Designing a small binder for a TIGR00725 family protein

The target, a TIGR00725 family protein from candidate bacterial phyla: MHPSHLGRGVFCGIMKRKLFSLRMPTKTKNNLTRKLKIGVMGSASGPTLYKKDNEAKCERVGRAIAKNNCMTITGACPGLPHFAAKGAKEAGGFVLGVSPAFSEHEHVREYKSPNEYYDIIIFSALGFMERDIMNIRSSDGVVFLGGGIGTMNEFTVAFEEGKPIGILTNSGGLSDYFLEFIGKADRSVTPNIVTDDDPEKLIEKLIKVIHLYPTPIHEDGRVVDVKFGKARG

The starting binder, 79 residues long: SEPRRQIDLVLAIMKRRREKSGRELNIPELSLAFPVVDVYFKTGDLAEVRRRSAAVAKRNGISPEVLRWALEGFEKAIS

The predicted pose of the binder on its target:
């Protein structure tokens, strides 16, 4: 062993300068090399599912996500989120599902849920509520359309987590009432919430606010921006 | 309308819980309001609402006290 050529001095000098630069990549917001992940949530059943335009709009949402080089995440549920999975996969995108079920058998048989168009389905065994939290936390931004109470629950989680949110307007479900709900709950609409009735424009807007209002990485993984609705005990 | 009725019931549950605790709700506690309202609008069966809401509370580690307050807010709002 010949310690006279140890790179300790060179290592310390290079490491200090490079670590400082890496710690402060302030030249661009979200200077990430990984693809953005966009969650899509909406009606799994009920009247808004059967409106002809909503199915086509969801396919367009999924296609827009894929065409913007983003990944699609859904709850692997039937209905409008599944049409987004279809649109994304057909446009060459990557599609991830997070199922509430323990297994594929439970997913298909008990939850009556599809498996077509997914590159991966994670069987979380969490049931609906905790699966929704996992889905939202894994997304860089979340799109809502149509929906009933389950979709509204997902919106509340996304809002409290401070996630960038896109709302496709004029979908005929509870998502048309989300901004009214925020006001009635004595909360304010945040600048990372965008709306549009055009799927392609909505996705473009959502991607812009994801870059403007990123979810910072906390040392413990929590959201740092307490202004966006940290839940309190 | 039905959407506004659902929203108002959710808000009533959240308000009652806040009144009783004197603190803000965490995410699982906020989320309890939604299954209560969902089951009610799907079934109209108060026994089923209580049963299904208790299962959700147990699964998510929500105390019986918080569940009771949520159901009180709901029952007051529909009376």
């Amino acid at each position: 062993m010949h310690p006279s050529h140890l790179g300790r001095g060179v290592f310390c000098g290079i490491m200090k300068r490079k670590l400082f630069s890496l710690r402060m990549p302030t030249k661009t917001k979200n200077n990430l090399t990984r693809k953005l992940k966009i969650g899509v949530m909406g009606s799994a059943s009920g009247p808004t599912l059967y409106k002809k335009d909503n199915e086509a709009k969801c396919e367009r949402v999924g296609r827009a996500i894929a065409k913007n080089n983003c990944m699609t995440i859904t709850g692997a549920c039937p209905g409008l989120p599944h049409f987004a999975a279809k649109g994304a996969k057909e446009a060459g995108g990557f599609v991830l599902g997070v199922s509430p079920a323990f297994s594929e058998h439970e997913h298909v048989r008990e939850y009556k849920s599809p498996n077509e168009y997914y590159d991966i389905i994670i069987f979380s065994a969490l049931g609906f509520m905790e699966r929704d939290i996992m889905n939202i936390r894994s997304s860089d931004g979340v799109v809502f359309l149509g929906g009933g109470i389950g979709t509204m629950n997902e919106f509340t989680v996304a809002f409290e987590e401070g996630k960038p949110i896109g709302i496709l307007t004029n979908s005929g479900g509870l998502s048309d009432y989300f901004l009214e709900f925020i006001g009635k709950a004595d909360r304010s609409v945040t600048p990372n919430i965008v709306t549009d009735d055009d799927p392609e424009k909505l996705i473009e807007k959502l991607i812009k606010v994801i870059h403007l209002y990123p979810t910072p990485i906390h040392e413990d993984g929590r959201v740092v921006d307490v202004k966006f609705g940290k839940a309190r005990g | 309308s039905e959407p506004r009725r659902q929203i108002d019931l959710v808000l009533a549950i959240m308000k009652r819980r806040r009144e009783k605790s004197g603190r803000e709700l965490n995410i699982p506690e906020l989320s309890l309001a939604f299954p209560v309202v969902d089951v009610y609008f799907k079934t109209g069966d108060l026994a089923e609402v209580r049963r299904r809401s208790a299962a959700v509370a147990k699964r998510n580690g929500i105390s019986p006290e918080v569940l009771r307050w949520a159901l009180e807010g709901f029952e007051k709002a529909i009376s």

The site is mostly helical. Binder helix 1 lies along target L174, Y177 and F181, with charged E180 and K184 alongside, while helix 2 meets target M129, I133, I149 and M152 and polar N153 and T156. All structures and binding changes here are computed predictions, not laboratory measurements. Each step makes substitutions in the running best, initially the starting binder.

1. P28Y and P35H replace two helix 2 prolines that have no steady target contact. Is the target predicted to be bound more firmly? Yes, far more firmly, and both substitutions carry forward. Y28 rests against target I133, while H35 finds no lasting partner. Binder E24 gains a salt bridge to target R187 and binder F34 reaches target F181, though some packing elsewhere is lost. The new aromatic contact and the removal of helix-straining prolines may both contribute.

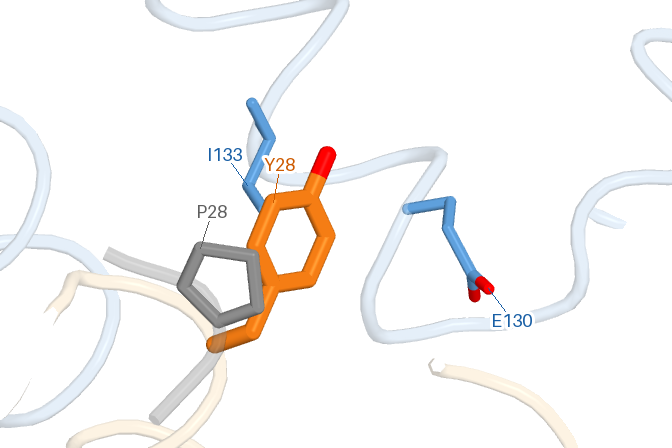
P28Y is shown near target E130 and I133, with the old side chain gray, the new one orange and target residues blue. Each close-up shows one of several predicted models, with close polar atoms joined by dashes; the text counts only contacts that most of the models share.

2. Binder Y28 touches target I133, and binder S31 touches target M129 and hydrogen-bonds to N153. Can the Y28V, S31I variant out-bind the running best? No, it is predicted to fall far short. V28 loses steady contact, and I31 keeps only M129. Valine probably lacks the reach, and isoleucine has no hydroxyl to offer.

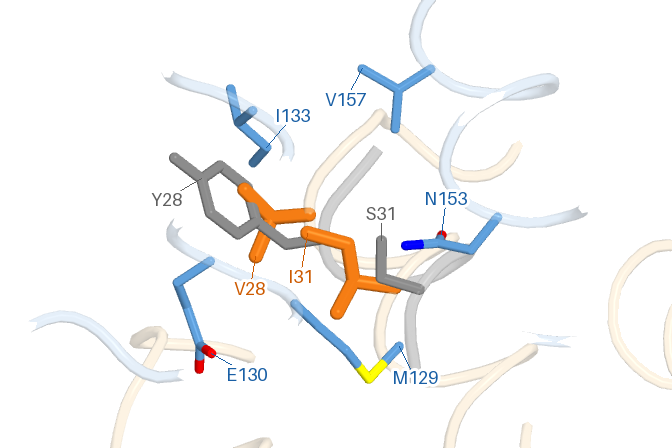
S31I and Y28V are shown with target M129, E130, I133 and N153.

3. V10E and L11F alter two helix 1 residues that touch target F181, with L11 also meeting target K184 and A185. Would you expect them to help the binder engage? No, they should hinder it greatly. No reliable pose emerges, so contacts cannot explain the result. A charge beside F181, an oversized ring, or both may disrupt the packing.

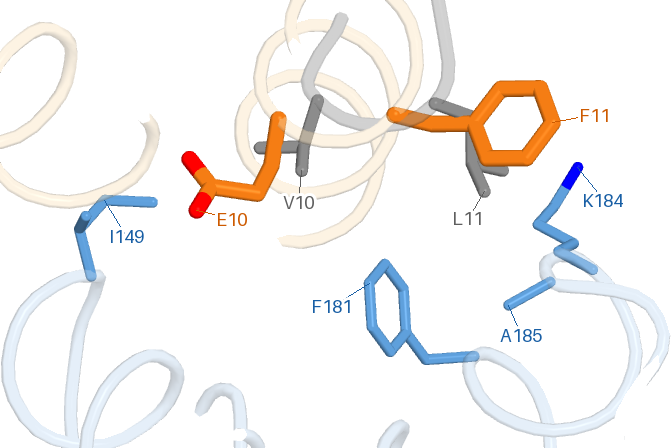
L11F and V10E are shown with target I149, F181, K184 and A185.

4. Binder R4 lies against target Y177 and forms a salt bridge with E180, while binder F34 nestles among target I149, M152, N153, T156 and F181. True or false: R4V with F34Y weakens predicted binding. True, it becomes much weaker. V4 only grazes the target, and Y34 hydrogen-bonds to T156 but loses F181. The missing salt bridge or the cost of burying a hydroxyl could outweigh the new bond.

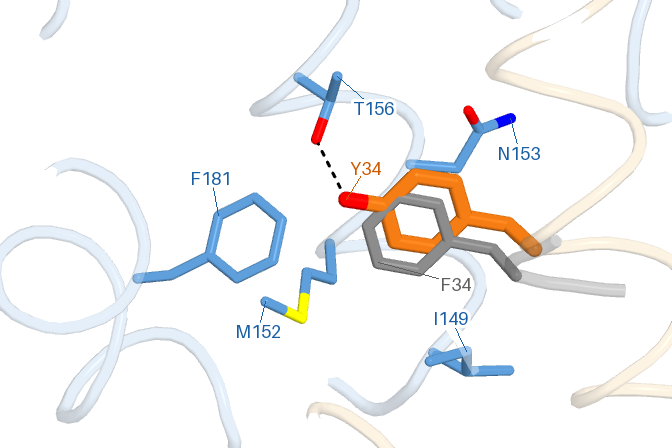
F34Y is shown among target I149, M152, N153, T156 and F181.

5. D8M and E24V replace acids that form salt bridges with target K184 and R187, respectively. Is the effect on modelled affinity enhancing, neutral or detrimental? Detrimental. The pose shifts, M8 has no steady partner, and V24 merely brushes target K18. The two charge pairs may have helped to position the binder.

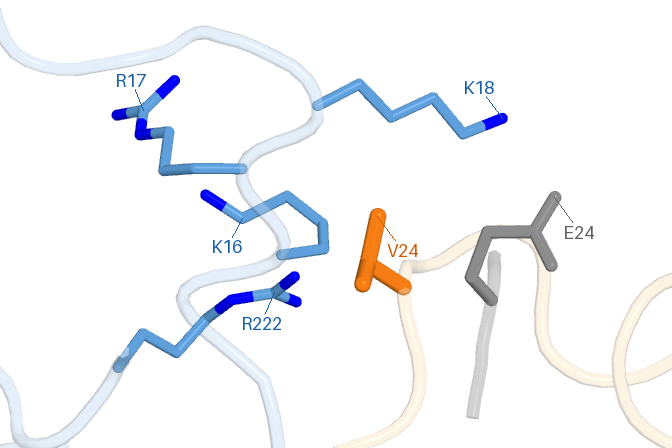
E24V is shown near target K16, R17, K18 and R222, with the old binder laid onto the new pose.

6. Binder E24 pairs with target R187, and binder R59, in helix 3, hydrogen-bonds to the backbone of target L126. Do E24M and R59G leave the target held more firmly? No, less firmly, by prediction. M24 scarcely reaches R187, and G59 makes no steady contact. Losing these polar links is a likely cause, and glycine may also loosen the helix.

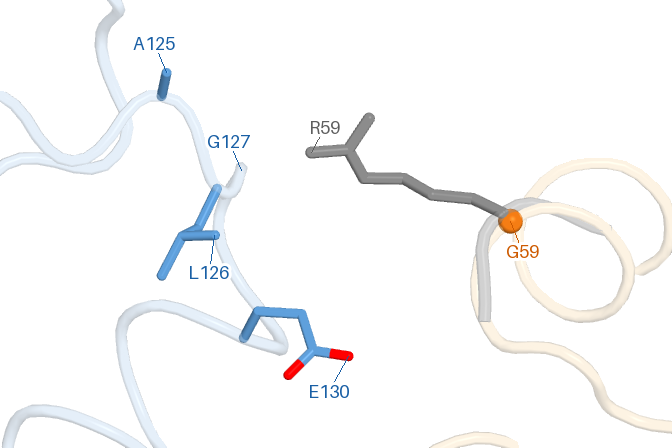
R59G is shown beside target A125, L126, G127 and E130.

7. V10T changes a contact with target F181, and S31L changes the serine that meets target M129 and N153. Can this variant out-bind the running best? No, its computed binding falls far short. In a shifted pose, T10 only skims target I149, and L31 keeps M129 without the N153 hydrogen bond. Position 31 may need a small polar residue, though added polarity at 10 could also hurt.

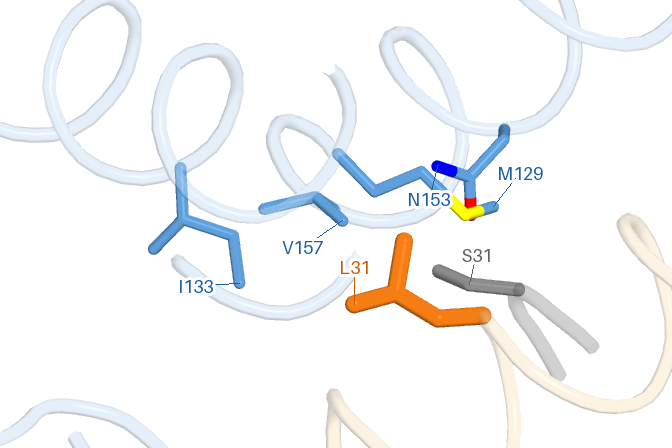
S31L is shown with target M129, I133, N153 and V157.

8. Y28P restores proline where tyrosine touches target I133, and A55E changes a helix 3 residue with no steady contact. Would you expect the pair to aid engagement? No, it should hinder it. Neither new residue holds a target contact, and the bridge from binder E24 to target R187 disappears. This suggests that Y28 matters in step 1, although A55E prevents a clean test.

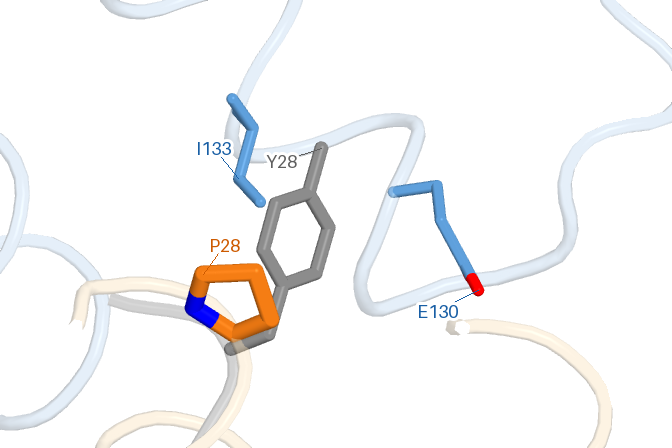
Y28P is shown near target E130 and I133.

9. L11D replaces the leucine against target F181, K184 and A185, and Y28D replaces the tyrosine against target I133. True or false: predicted binding weakens. True, and by a wide margin. The binder cannot be placed with confidence, so its contacts are unknown. Aspartate is short, charged and costly to remove from water, which probably suits neither hydrophobic patch.

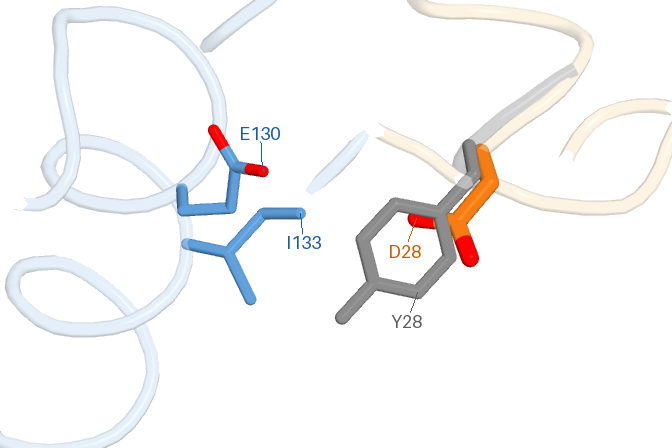
Y28D is shown near target E130 and I133, with the variant laid onto the earlier design's pose.

10. Binder I27 touches target I133, and binder S31 meets target M129 and N153. How would you classify the effect of I27P with S31N on predicted affinity? Strongly detrimental. P27 touches target I133 and V157, and N31 keeps both of the serine's interactions, so local contacts do not explain the drop. Binder F34 does lose target F181, perhaps because proline or the larger asparagine disturbs helix 2.

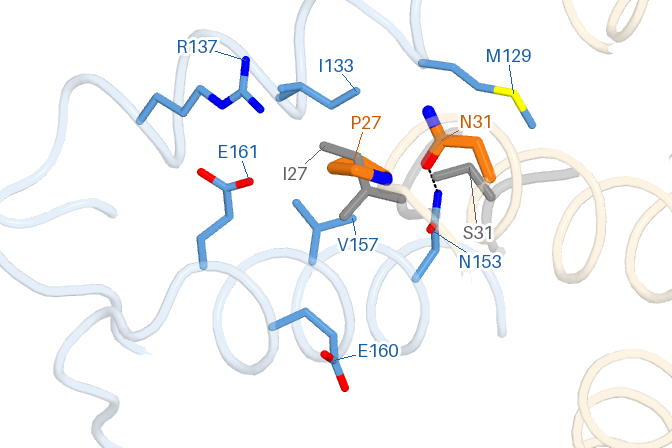
I27P and S31N are shown with target M129, I133, N153 and V157.

11. M14W replaces a helix 1 methionine touching target F181, and R18E replaces an arginine with no steady contact. Do you think the target is bound more firmly? Yes, the prediction is for firmer binding, and both substitutions join the running best. W14 spans target T156 and F181, while E18 has no lasting partner. Binder I27 regains target V157, although binder V10 loses F181 and binder E24 its salt bridge. The broad ring plausibly fills the space better, but its effect cannot be separated from the charge reversal.

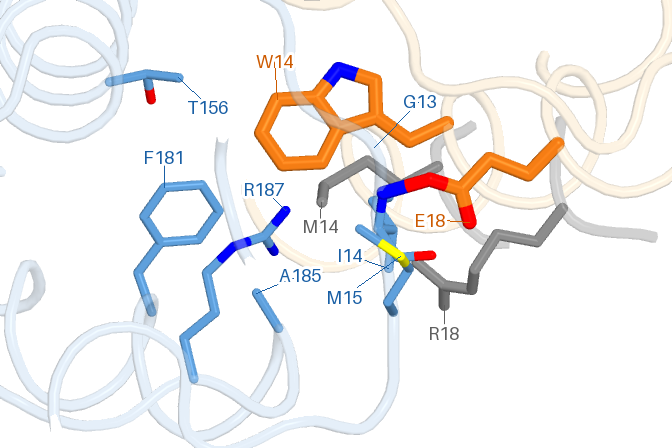
M14W and R18E are shown with target T156, F181, A185 and R187.

12. Binder P3 rests on target L174 and Y177, and binder D38 on target I149. Can the P3E, D38H variant out-bind the new running best? No, it is predicted to fall short. Both positions keep their partners, leaving the loss unexplained by contacts. Proline is well tolerated at the start of a helix, and its nonpolar ring may suit this patch better.

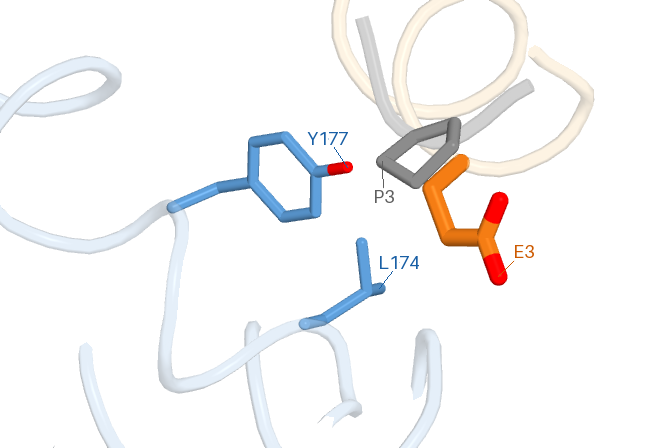
P3E is shown against target L174 and Y177.

13. L32F enlarges a residue that just brushes target M129, and D38H again replaces the aspartate on target I149. Would you expect better engagement? No, it should be much poorer. F32 still only brushes M129, H38 stays on I149, and binder V37 joins it there. The contacts offer no clear cause. D38H is common to two setbacks but is never tested alone.

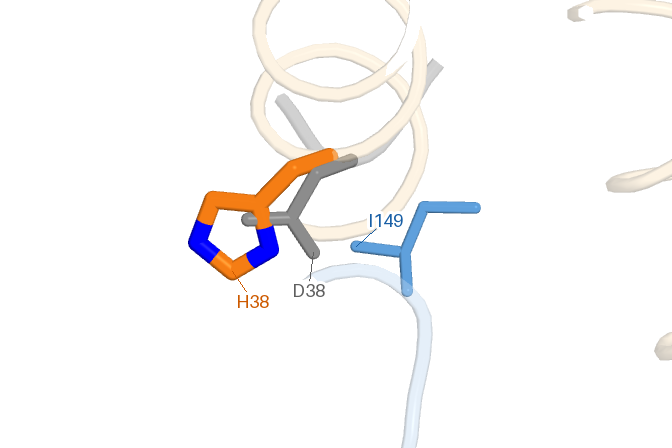
D38H is shown beside target I149.

14. E24P changes a loop residue that now touches target C12, and V66L changes a helix 4 residue without steady contact. True or false: modelled binding weakens. True, it does. Neither new residue holds a target contact. The lost C12 contact or a stiffer loop may be responsible, as may altered packing within the binder around L66.

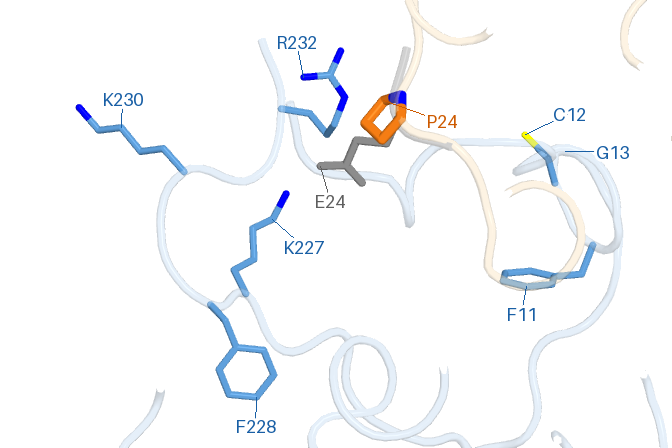
E24P is shown near target F11, C12 and G13.

15. P3R replaces the proline on target L174 and Y177, and L30A shortens a leucine touching target E160. Is the effect on computed affinity enhancing, neutral or detrimental? Severely detrimental. The pose shifts and A30 loses contact. R3 keeps the proline's partners and hydrogen-bonds to the backbone of target G172, but lies close to target K51. Charge repulsion and lost packing could each contribute.

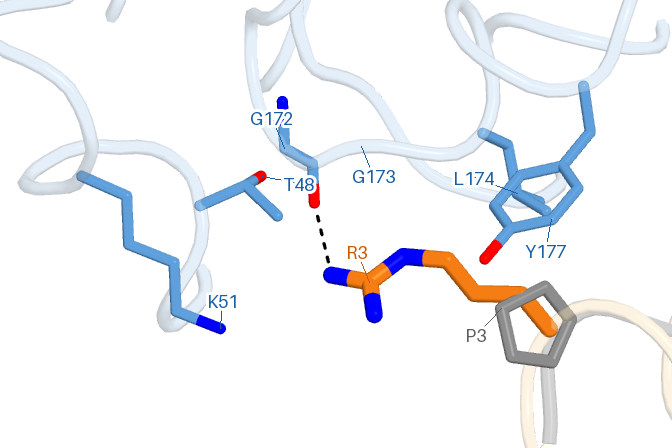
P3R is shown with target K51, G172, L174 and Y177.

16. Binder E18 has no steady target contact, and binder V37 only grazes target I149. Do E18P and V37I leave the target bound more firmly? No, far less firmly in the prediction. I37 settles against I149 and helix 3 gains links to target E130, but binder I27 loses target V157 and binder N60 loses target M129. Proline lacks a backbone amide hydrogen and may distort helix 1, even without touching the target.

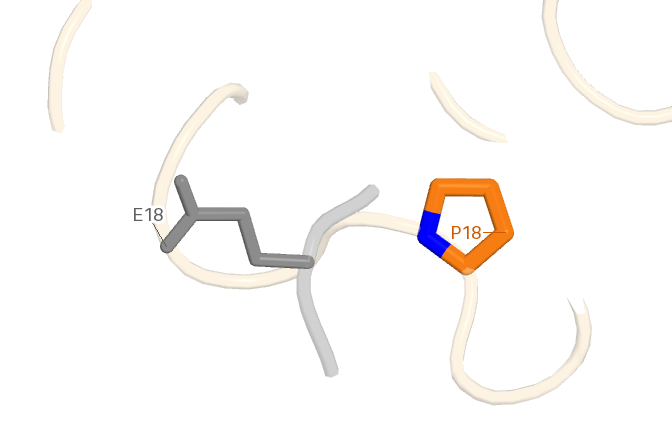
E18P is shown with the old binder laid onto the new pose and no target residue near enough to draw.

The best design overall comes from step 11. It carries M14W, R18E, P28Y and P35H, has a confidently modelled interface, and is predicted to bind far better than the start.

Its sequence: SEPRRQIDLVLAIWKRREEKSGRELNIYELSLAFHVVDVYFKTGDLAEVRRRSAAVAKRNGISPEVLRWALEGFEKAIS

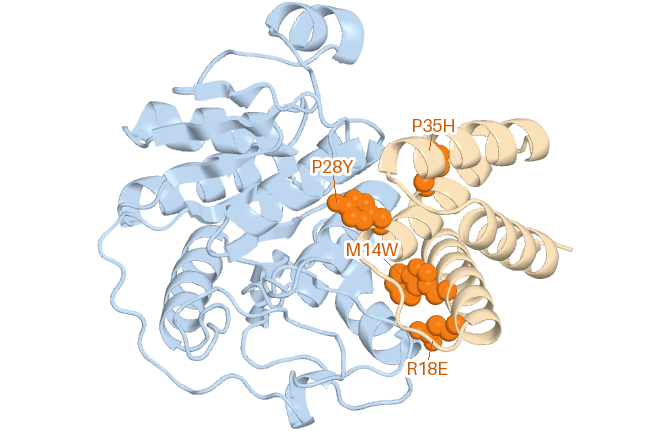
The final complex is shown with the target pale blue, the binder pale orange and side chains that differ from the start as orange spheres.

Because substitutions come in pairs, the needs of single positions remain inferences. On binder helix 1, the predictions favor hydrophobic I7, L11 and W14 around target F181, with P3 on target L174 and Y177. Binder R4 and D8 flank this patch with charges complementary to target E180 and K184.

On helix 2, they favor F34 in the pocket around target M152, nonpolar I27 and aromatic Y28 over target I133, L30 against target E160, and a small polar S31 bonded to target N153. Binder E24, D38 and R59 also seem worth keeping. The predictions argue against placing charges on the hydrophobic patches, enlarging position 31, trading salt bridges for nonpolar side chains, and putting proline beyond the start of a helix.